# Shaping a nanobody against a YCII-related domain

An arginine on one of the target's helices offers a binder two things: a positive tip for an acid to pair with, and a long stem for a nonpolar side chain to lean on. The target is a YCII-related domain-containing protein, possibly just one domain of it, and the binder is a nanobody. All structures and binding outcomes here are computed, not measured.

Target sequence: MYFLLFYDYIENVVDKRTPYREAHLALVNEYLEQGEIQLAGAFADPVDGAVLVFKTENKEHIEEFVRQDPYVQNGLVTKWRIREWRVVTGK

Starting nanobody: QVQLQESGGGLVQAGGSLRLSCAASGRTSSIYPMAWFRQTPGKEREFVAAISLSGGSTLYADSVKGRLTISRGNAKNTVSLQMNVLKPDDTAVYYCAAEAYLDGRWLFYWGQGTQVTVSS

The two are predicted to dock like this:
Amino acid sequence: MYFLLFYDYIENVVDKRTPYREAHLALVNEYLEQGEIQLAGAFADPVDGAVLVFKTENKEHIEEFVRQDPYVQNGLVTKWRIREWRVVTGK
Amino acid sequence: QVQLQESGGGLVQAGGSLRLSCAASGRTSSIYPMAWFRQTPGKEREFVAAISLSGGSTLYADSVKGRLTISRGNAKNTVSLQMNVLKPDDTAVYYCAAEAYLDGRWLFYWGQGTQVTVSS
Repeated sequence: MYFLLFYDYIENVVDKRTPYREAHLALVNEYLEQGEIQLAGAFADPVDGAVLVFKTENKEHIEEFVRQDPYVQNGLVTKWRIREWRVVTGK
Repeated sequence: QVQLQESGGGLVQAGGSLRLSCAASGRTSSIYPMAWFRQTPGKEREFVAAISLSGGSTLYADSVKGRLTISRGNAKNTVSLQMNVLKPDDTAVYYCAAEAYLDGRWLFYWGQGTQVTVSS
């Protein structure tokens, strides 16, 4: 199954995330290597949110990702939500 | 594809000053924030300071606030750390770091480190 994880960021997150950036990217890459994250990116102009594309049979794996994310733990993410995504094209 | 090279480390007496520099090479037009971290043996790397691409936004660890100043060169591919009123506790390997957006990906790069030793 496919899911979208949405993040809403604080203002000026690019300037505030530096202490946590390596750990966040390492976590994303871990899930990418396991095949659970397929694609991840931040919105542009402004960088005020992100979408992470998950392929998993267990929504709890996404919730565990959120709990481990230093961006969430350190208050850079003001809101997050998970939506099932019915893919029509692109695989 | 980004390489970082630190310089300016060395031995200095307590209360002294040192200026570290870091130069980025390779695909430097894609570099965003640059930062300094430091590490003593047996401890995790700790954040020291960061500066935005424009140079208008800085961030400092509480332990160095008021003593260390980060600045960014005009070409945006260099960063400096002015270190004043140095203490023996500032003894560490100092690492330059940079975030880059390359080929559709966000990547985090480290330099090789430069030793700073503060003697009493």

Numbering runs sequentially along each chain, with no antibody scheme. That arginine is the target's R21, in a helical stretch from V14 to L25. Replacements are always in the binder, and the residues they touch are the target's. Each mutant is built from the best design so far and compared with it.

## 1. L59A and E99L

In the starting design, L59 in CDR2 rests on P19, and E99 in CDR3 forms salt bridges with R17 and R21. True or false: with L59A and E99L, predicted binding is weaker.

Result: True. The mutant has no reliable pose. Shortening the leucine and removing the charge could each contribute.

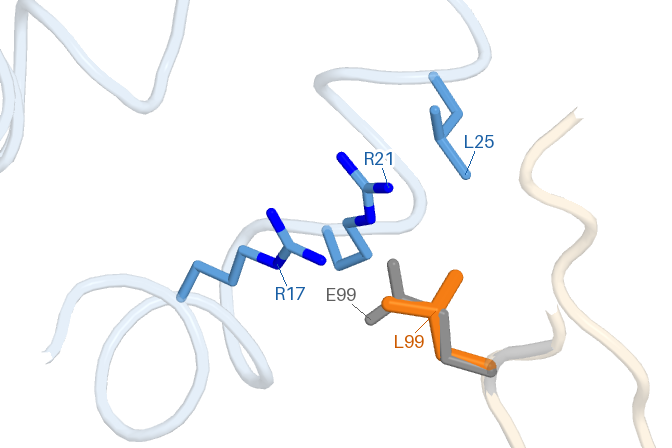
E99L laid onto the earlier pose near R17, R21 and L25, with the old side chain gray, the new one orange and target residues blue. In every panel, a dashed line is a polar contact in that particular model; some don't hold up in repeat predictions, and the text doesn't count them.

## 2. E99T

E99 pairs with both arginines and lies along R21. Would one anticipate a drop in predicted binding from E99T alone?

Result: Yes, weaker binding is predicted, and the pose is uncertain. Threonine is polar but neutral, which suggests that the arginines need a negative partner.

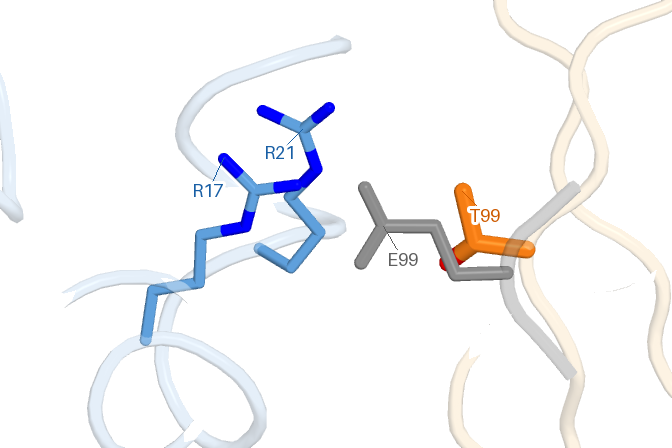
E99T laid onto the earlier pose, beside R17 and R21.

## 3. S57N and F108I

S57 in CDR2 grazes D15, while F108 in CDR3 lies against R21 and E22. Will S57N with F108I strengthen the modelled interaction?

Result: No, it is predicted to weaken, with no dependable pose. Isoleucine branches near the backbone and may fit poorly, but the asparagine could also be responsible.

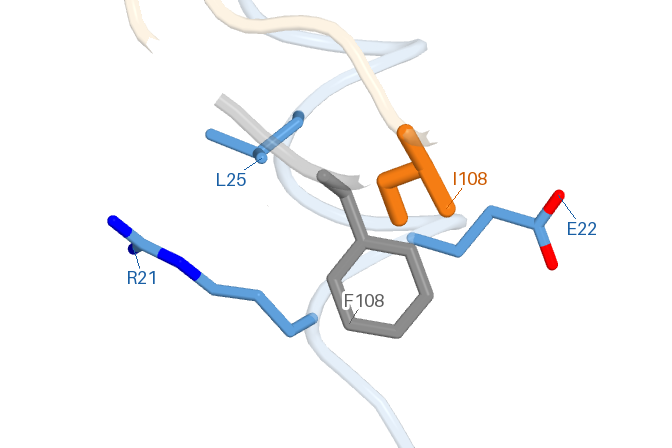
F108I near R21, E22 and L25.

## 4. P33E and F108E

P33 in CDR1 brushes V14 and T18, and F108 covers R21 and E22. Could P33E with F108E weaken predicted binding?

Result: Yes, it likely does, and the binder cannot be placed with confidence. An acid at 108 might attract R21, but it sacrifices nonpolar surface and may repel E22. Losing the rigid proline could matter too.

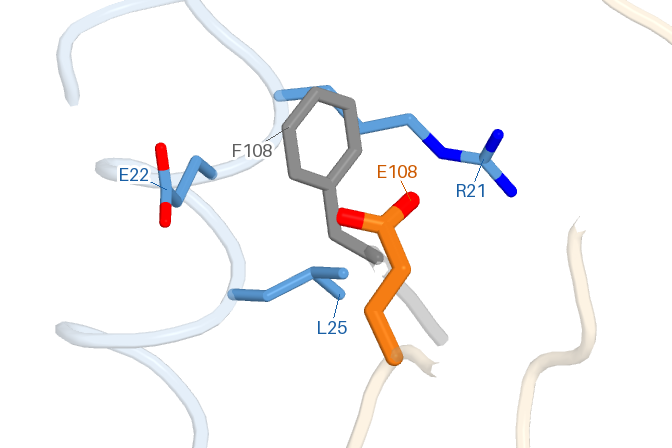
F108E near R21, E22 and L25.

## 5. L59E and F108D

L59 sits on P19, and F108 on R21 and E22. True or false: L59E with F108D lowers predicted binding.

Result: True, and no clear pose emerges. Both replacements trade a nonpolar contact for a charge, and a proline ring offers an acid nothing to pair with.

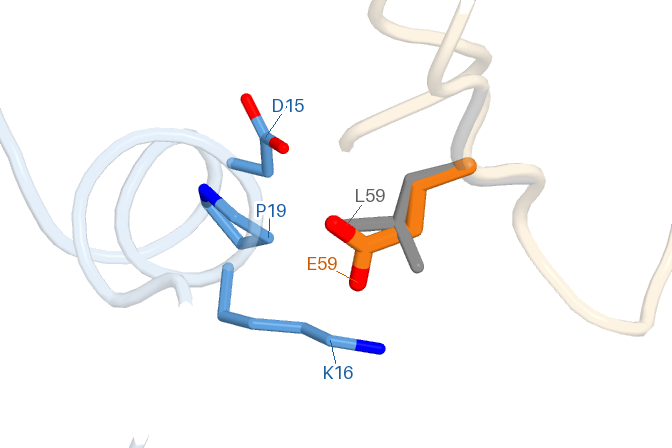
L59E laid onto the earlier pose, near D15, K16 and P19.

## 6. S57A and F108Y

S57 is at the edge of D15, and F108 meets R21 and E22. Would one anticipate lower computed affinity from S57A with F108Y?

Result: Yes, the mutant is predicted to bind less well. One replacement removes a hydroxyl and the other adds one. With the pose unresolved, contacts cannot explain the loss.

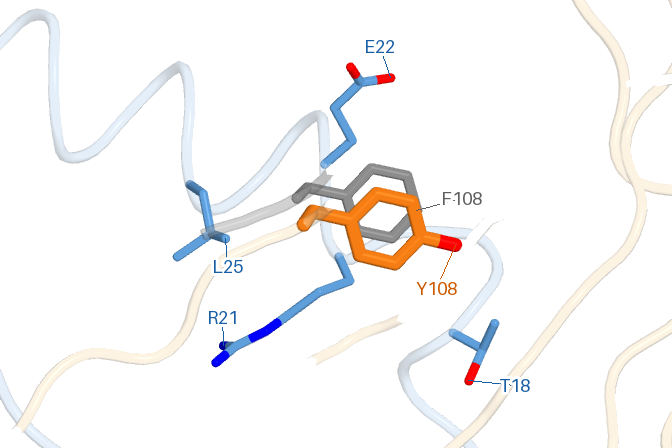
F108Y among T18, R21, E22 and L25.

## 7. A50F and L107I

A50 in CDR2 touches T18, while L107 in CDR3 has no lasting target contact. Will A50F with L107I give a stronger modelled hold?

Result: No, a weaker one is predicted, without a trustworthy pose. A ring may not fit where a methyl group already reaches T18, although L107I could also disturb its loop.

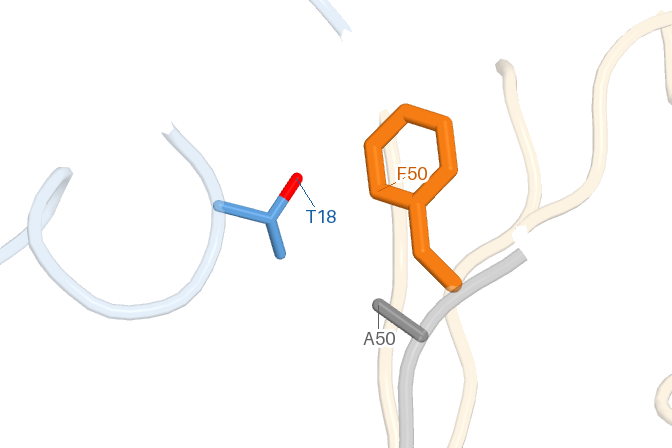
A50F beside T18.

## 8. E99D

E99 bridges R17 and R21. Could E99D, shorter by one carbon, weaken the modelled interaction?

Result: Unlikely; predicted binding is far stronger, and this mutant becomes the best design so far. D99 keeps both salt bridges. The binder's P33 settles onto V14, and its framework R45 gains a salt bridge with E22. Meanwhile its W106 leaves R21, F108 leaves E22, and W110 loses a hydrogen bond to E22. The shorter acid probably lets the binder seat differently while preserving the charge pairing.

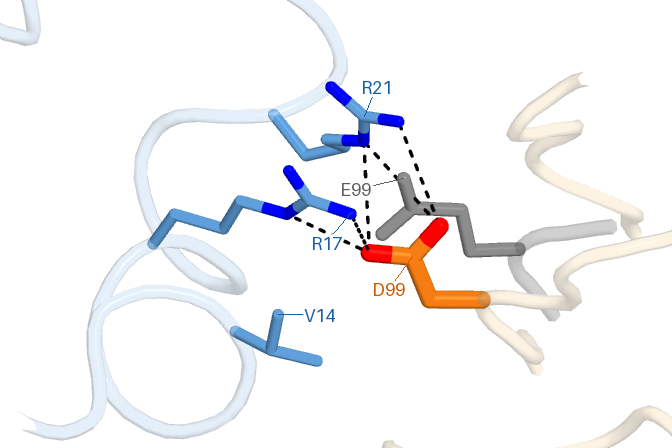
E99D with V14, R17 and R21.

## 9. S52N and D99S

S52 in CDR2 only skims D15, and D99 holds R17 and R21. True or false: S52N with D99S reduces predicted binding.

Result: True, by a wide margin, and the pose becomes unreliable. Given the outcome of E99T, the missing charge is the likelier cause.

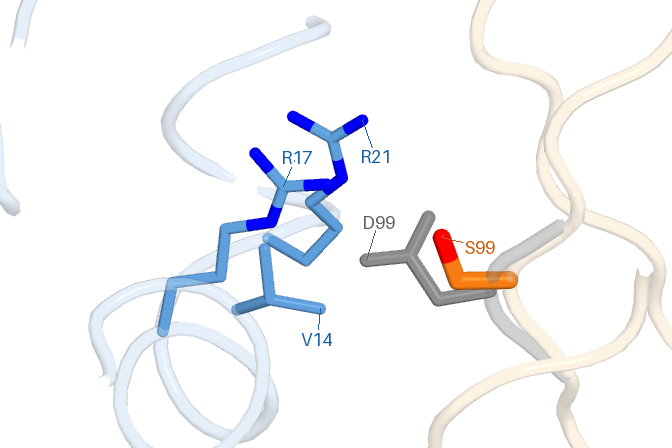
D99S laid onto the earlier pose, near V14, R17 and R21.

## 10. A50H and F108Q

A50 touches T18, and F108 now lies against T18 and R21. Would one anticipate a fall in modelled binding from A50H with F108Q?

Result: Yes, much weaker binding is predicted, with no settled pose. Histidine may crowd T18, as phenylalanine may have, while glutamine makes a nonpolar contact polar.

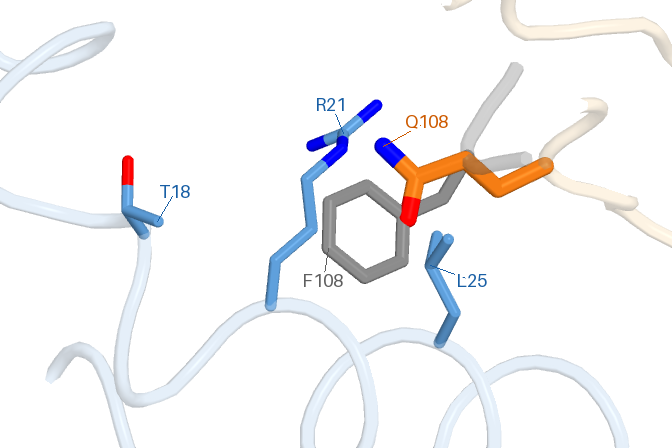
F108Q near T18, R21 and L25.

## 11. S52N and F108L

S52 makes glancing contact with D15, and F108 leans on T18 and R21. Will S52N with F108L tighten predicted binding?

Result: Yes, it is predicted to be stronger, so both replacements join D99 in the best design so far. N52 lies against D15 and hydrogen-bonds to it, while L108 contacts R21 and E22. The amide plausibly reaches the acid better than serine does, and leucine may suit the stems of the charged side chains. Their shares of the gain cannot be separated.

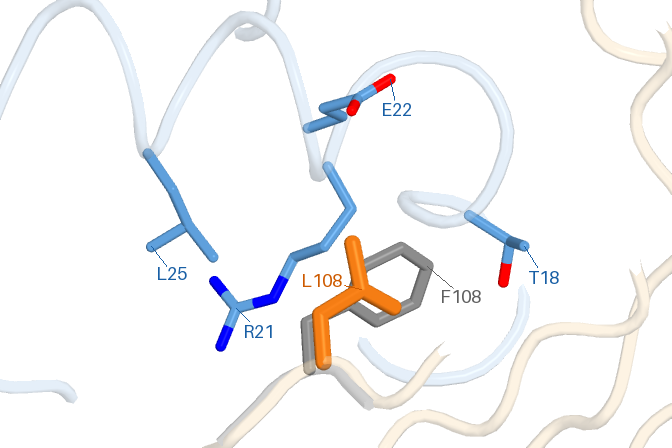
F108L among T18, R21, E22 and L25.

## 12. L59W and D99E

L59 now touches K16 as well as P19, and D99 pairs with R17 and R21. Could L59W with D99E weaken the modelled interaction?

Result: Yes, it is predicted to weaken greatly, and no firm pose is found. Restoring the longer acid presumably undoes the earlier gain, and the bulky tryptophan may add to the cost.

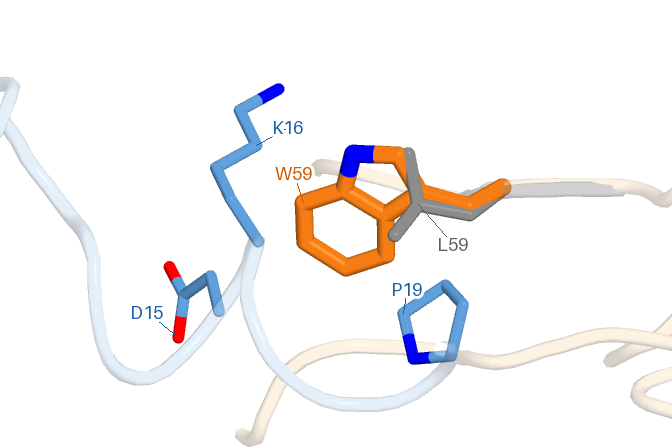
L59W laid onto the earlier pose, near D15, K16 and P19.

## 13. L59M and D99F

L59 contacts K16 and P19, and D99 engages both arginines. True or false: L59M with D99F leaves predicted binding weaker.

Result: True, it is predicted to be far weaker, with the binder's placement in doubt. Methionine resembles leucine, so suspicion falls mainly on the phenylalanine, which cannot form salt bridges.

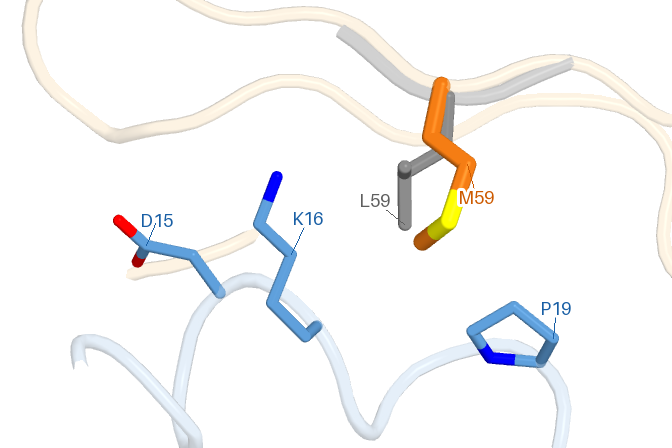
L59M laid onto the earlier pose, near D15, K16 and P19.

## 14. N52V

N52 rests against D15 and hydrogen-bonds to it. Would one anticipate a loss of predicted affinity from N52V?

Result: Yes, the computed loss is large. V52 still touches D15 but cannot make the hydrogen bond, and the binder's P33 and L59 lose V14 and K16 respectively. This lone replacement suggests that D15 needs a polar partner, since touching it is not enough.

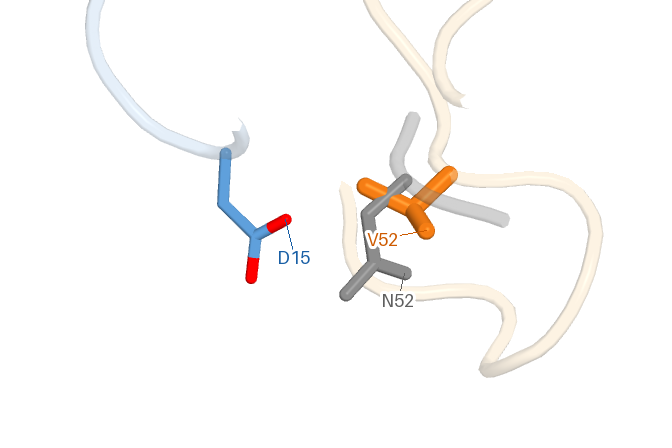
N52V beside D15.

## 15. N52R and L108E

N52 hydrogen-bonds to D15, and L108 lies on R21 and E22. Will N52R with L108E make the modelled binder grip more strongly?

Result: No, a much weaker grip is predicted, and the pose is unclear. Arginine complements the charge of D15 but may be too long, and an acid at 108 again risks repelling E22.

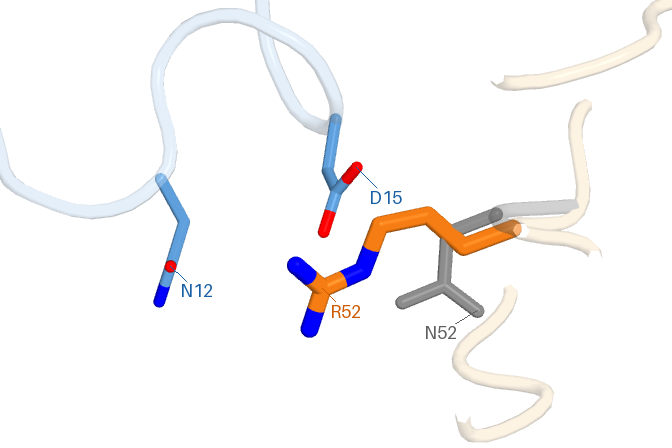
N52R near N12 and D15.

## 16. S57F and Y101L

S57 now grazes K16, while Y101 in CDR3 makes no consistent target contact. Could S57F with Y101L weaken predicted binding?

Result: Unlikely; it is expected to strengthen, and both replacements enter the best design so far. F57 lies against D15 and K16, whereas L101 stays clear of the target. The binder's L108 gains L25, and its L59 gives up K16. The ring's added contact is the most direct explanation, but Y101L may help by reshaping CDR3.

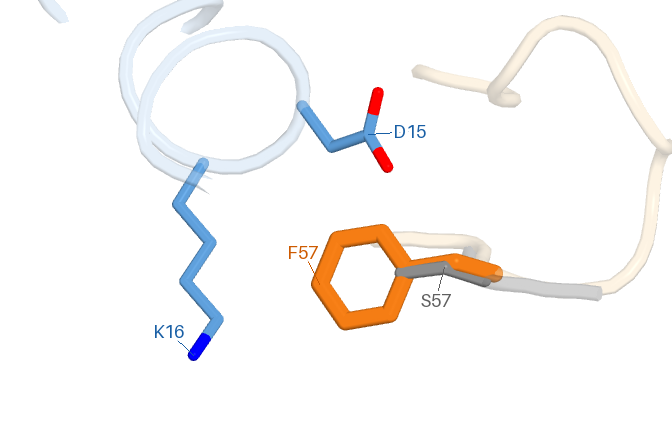
S57F beside D15 and K16.

## 17. F57E and L108A

F57 covers D15 and K16, and L108 spans R21, E22 and L25. True or false: F57E with L108A diminishes predicted binding.

Result: True, and greatly. E57 forms a salt bridge with K16 but sits close to the like-charged D15, while A108 keeps no regular contact. Repulsion and lost nonpolar surface probably outweigh the new charge pair.

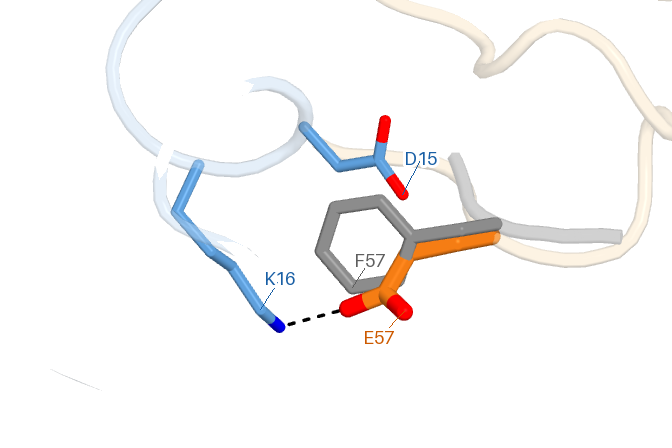
F57E beside D15 and K16.

## 18. L59W

L59 rests on P19. Would one anticipate a drop in computed binding from L59W on its own?

Result: Yes, weaker binding is predicted. W59 still contacts P19, but the binder's framework F37 loses T18. The larger side chain may nudge the surfaces apart.

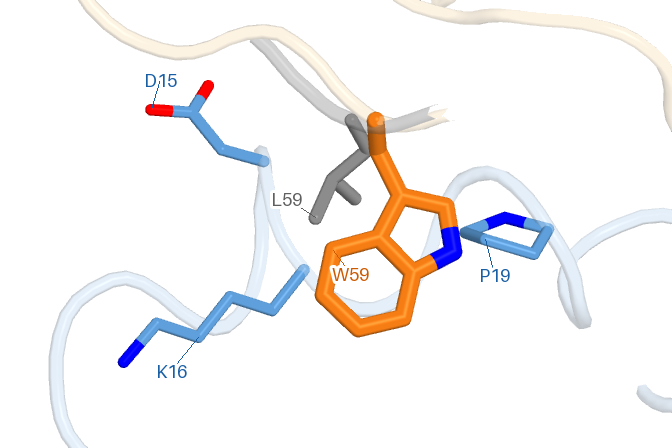
L59W near D15, K16 and P19.

## 19. W106D

W106 in CDR3 now lies against V14 and R17. Will W106D increase predicted binding?

Result: No, it is predicted to fall sharply. D106 forms salt bridges with R17 and R21 and a backbone hydrogen bond with R21. However, the pose shifts, and the binder's F37 and L108 lose T18 and R21 respectively. A further acid apparently cannot replace the broad tryptophan surface, and it may compete with D99.

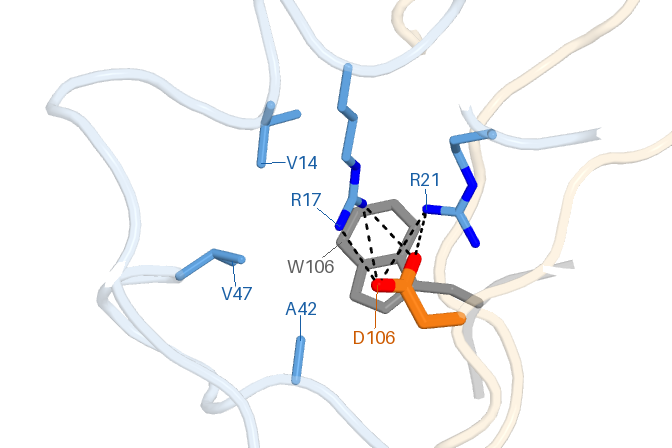
W106D among the target's V14, R17, R21, A42 and V47.

## What this target wants

The best design overall is mutant 16, carrying S52N, S57F, E99D, Y101L and F108L. It is predicted to bind far better than the starting nanobody, and its interface is modelled with confidence.

Final sequence: QVQLQESGGGLVQAGGSLRLSCAASGRTSSIYPMAWFRQTPGKEREFVAAINLSGGFTLYADSVKGRLTISRGNAKNTVSLQMNVLKPDDTAVYYCAADALLDGRWLLYWGQGTQVTVSS

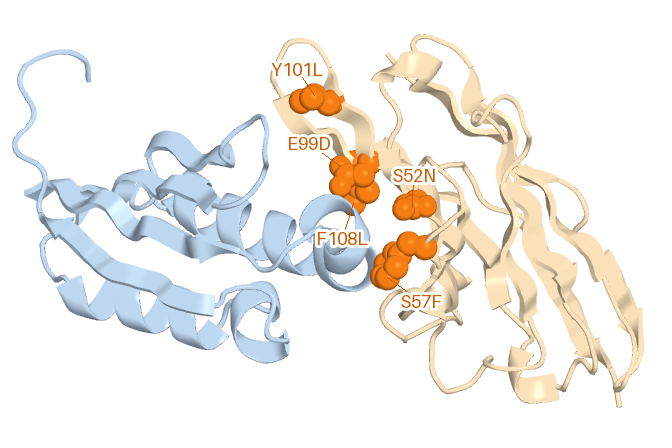
The final complex, with the target pale blue, the binder pale orange and side chains that differ from the start as orange spheres.

The predictions favor a short acid at binder position 99, paired with the target's R17 and R21. Aspartate does far better than glutamate, and every mutant with a neutral residue there loses ground. They also favor asparagine at 52, hydrogen-bonded to D15, while the binder's R45 supplies a salt bridge to E22.

Around these polar anchors, the predictions favor fitted nonpolar side chains: tryptophan at 106 against V14 and R17, and leucine at 59 on P19. Phenylalanine at 57 over D15 and K16, leucine at 108 across R21, E22 and L25, and small alanine at 50 against T18 also appear suitable, though these positions change only alongside others. The binder's P33 on V14, F37 on T18, F47 on P19 and W110 on E22 complete the interface.

The predictions argue against extra bulk at 50 or 59, losing the hydrogen bond at 52, and trading nonpolar contacts for acids. On this target, opposite charges sit side by side, so a new salt bridge can come with repulsion or lost packing that costs more than it gains.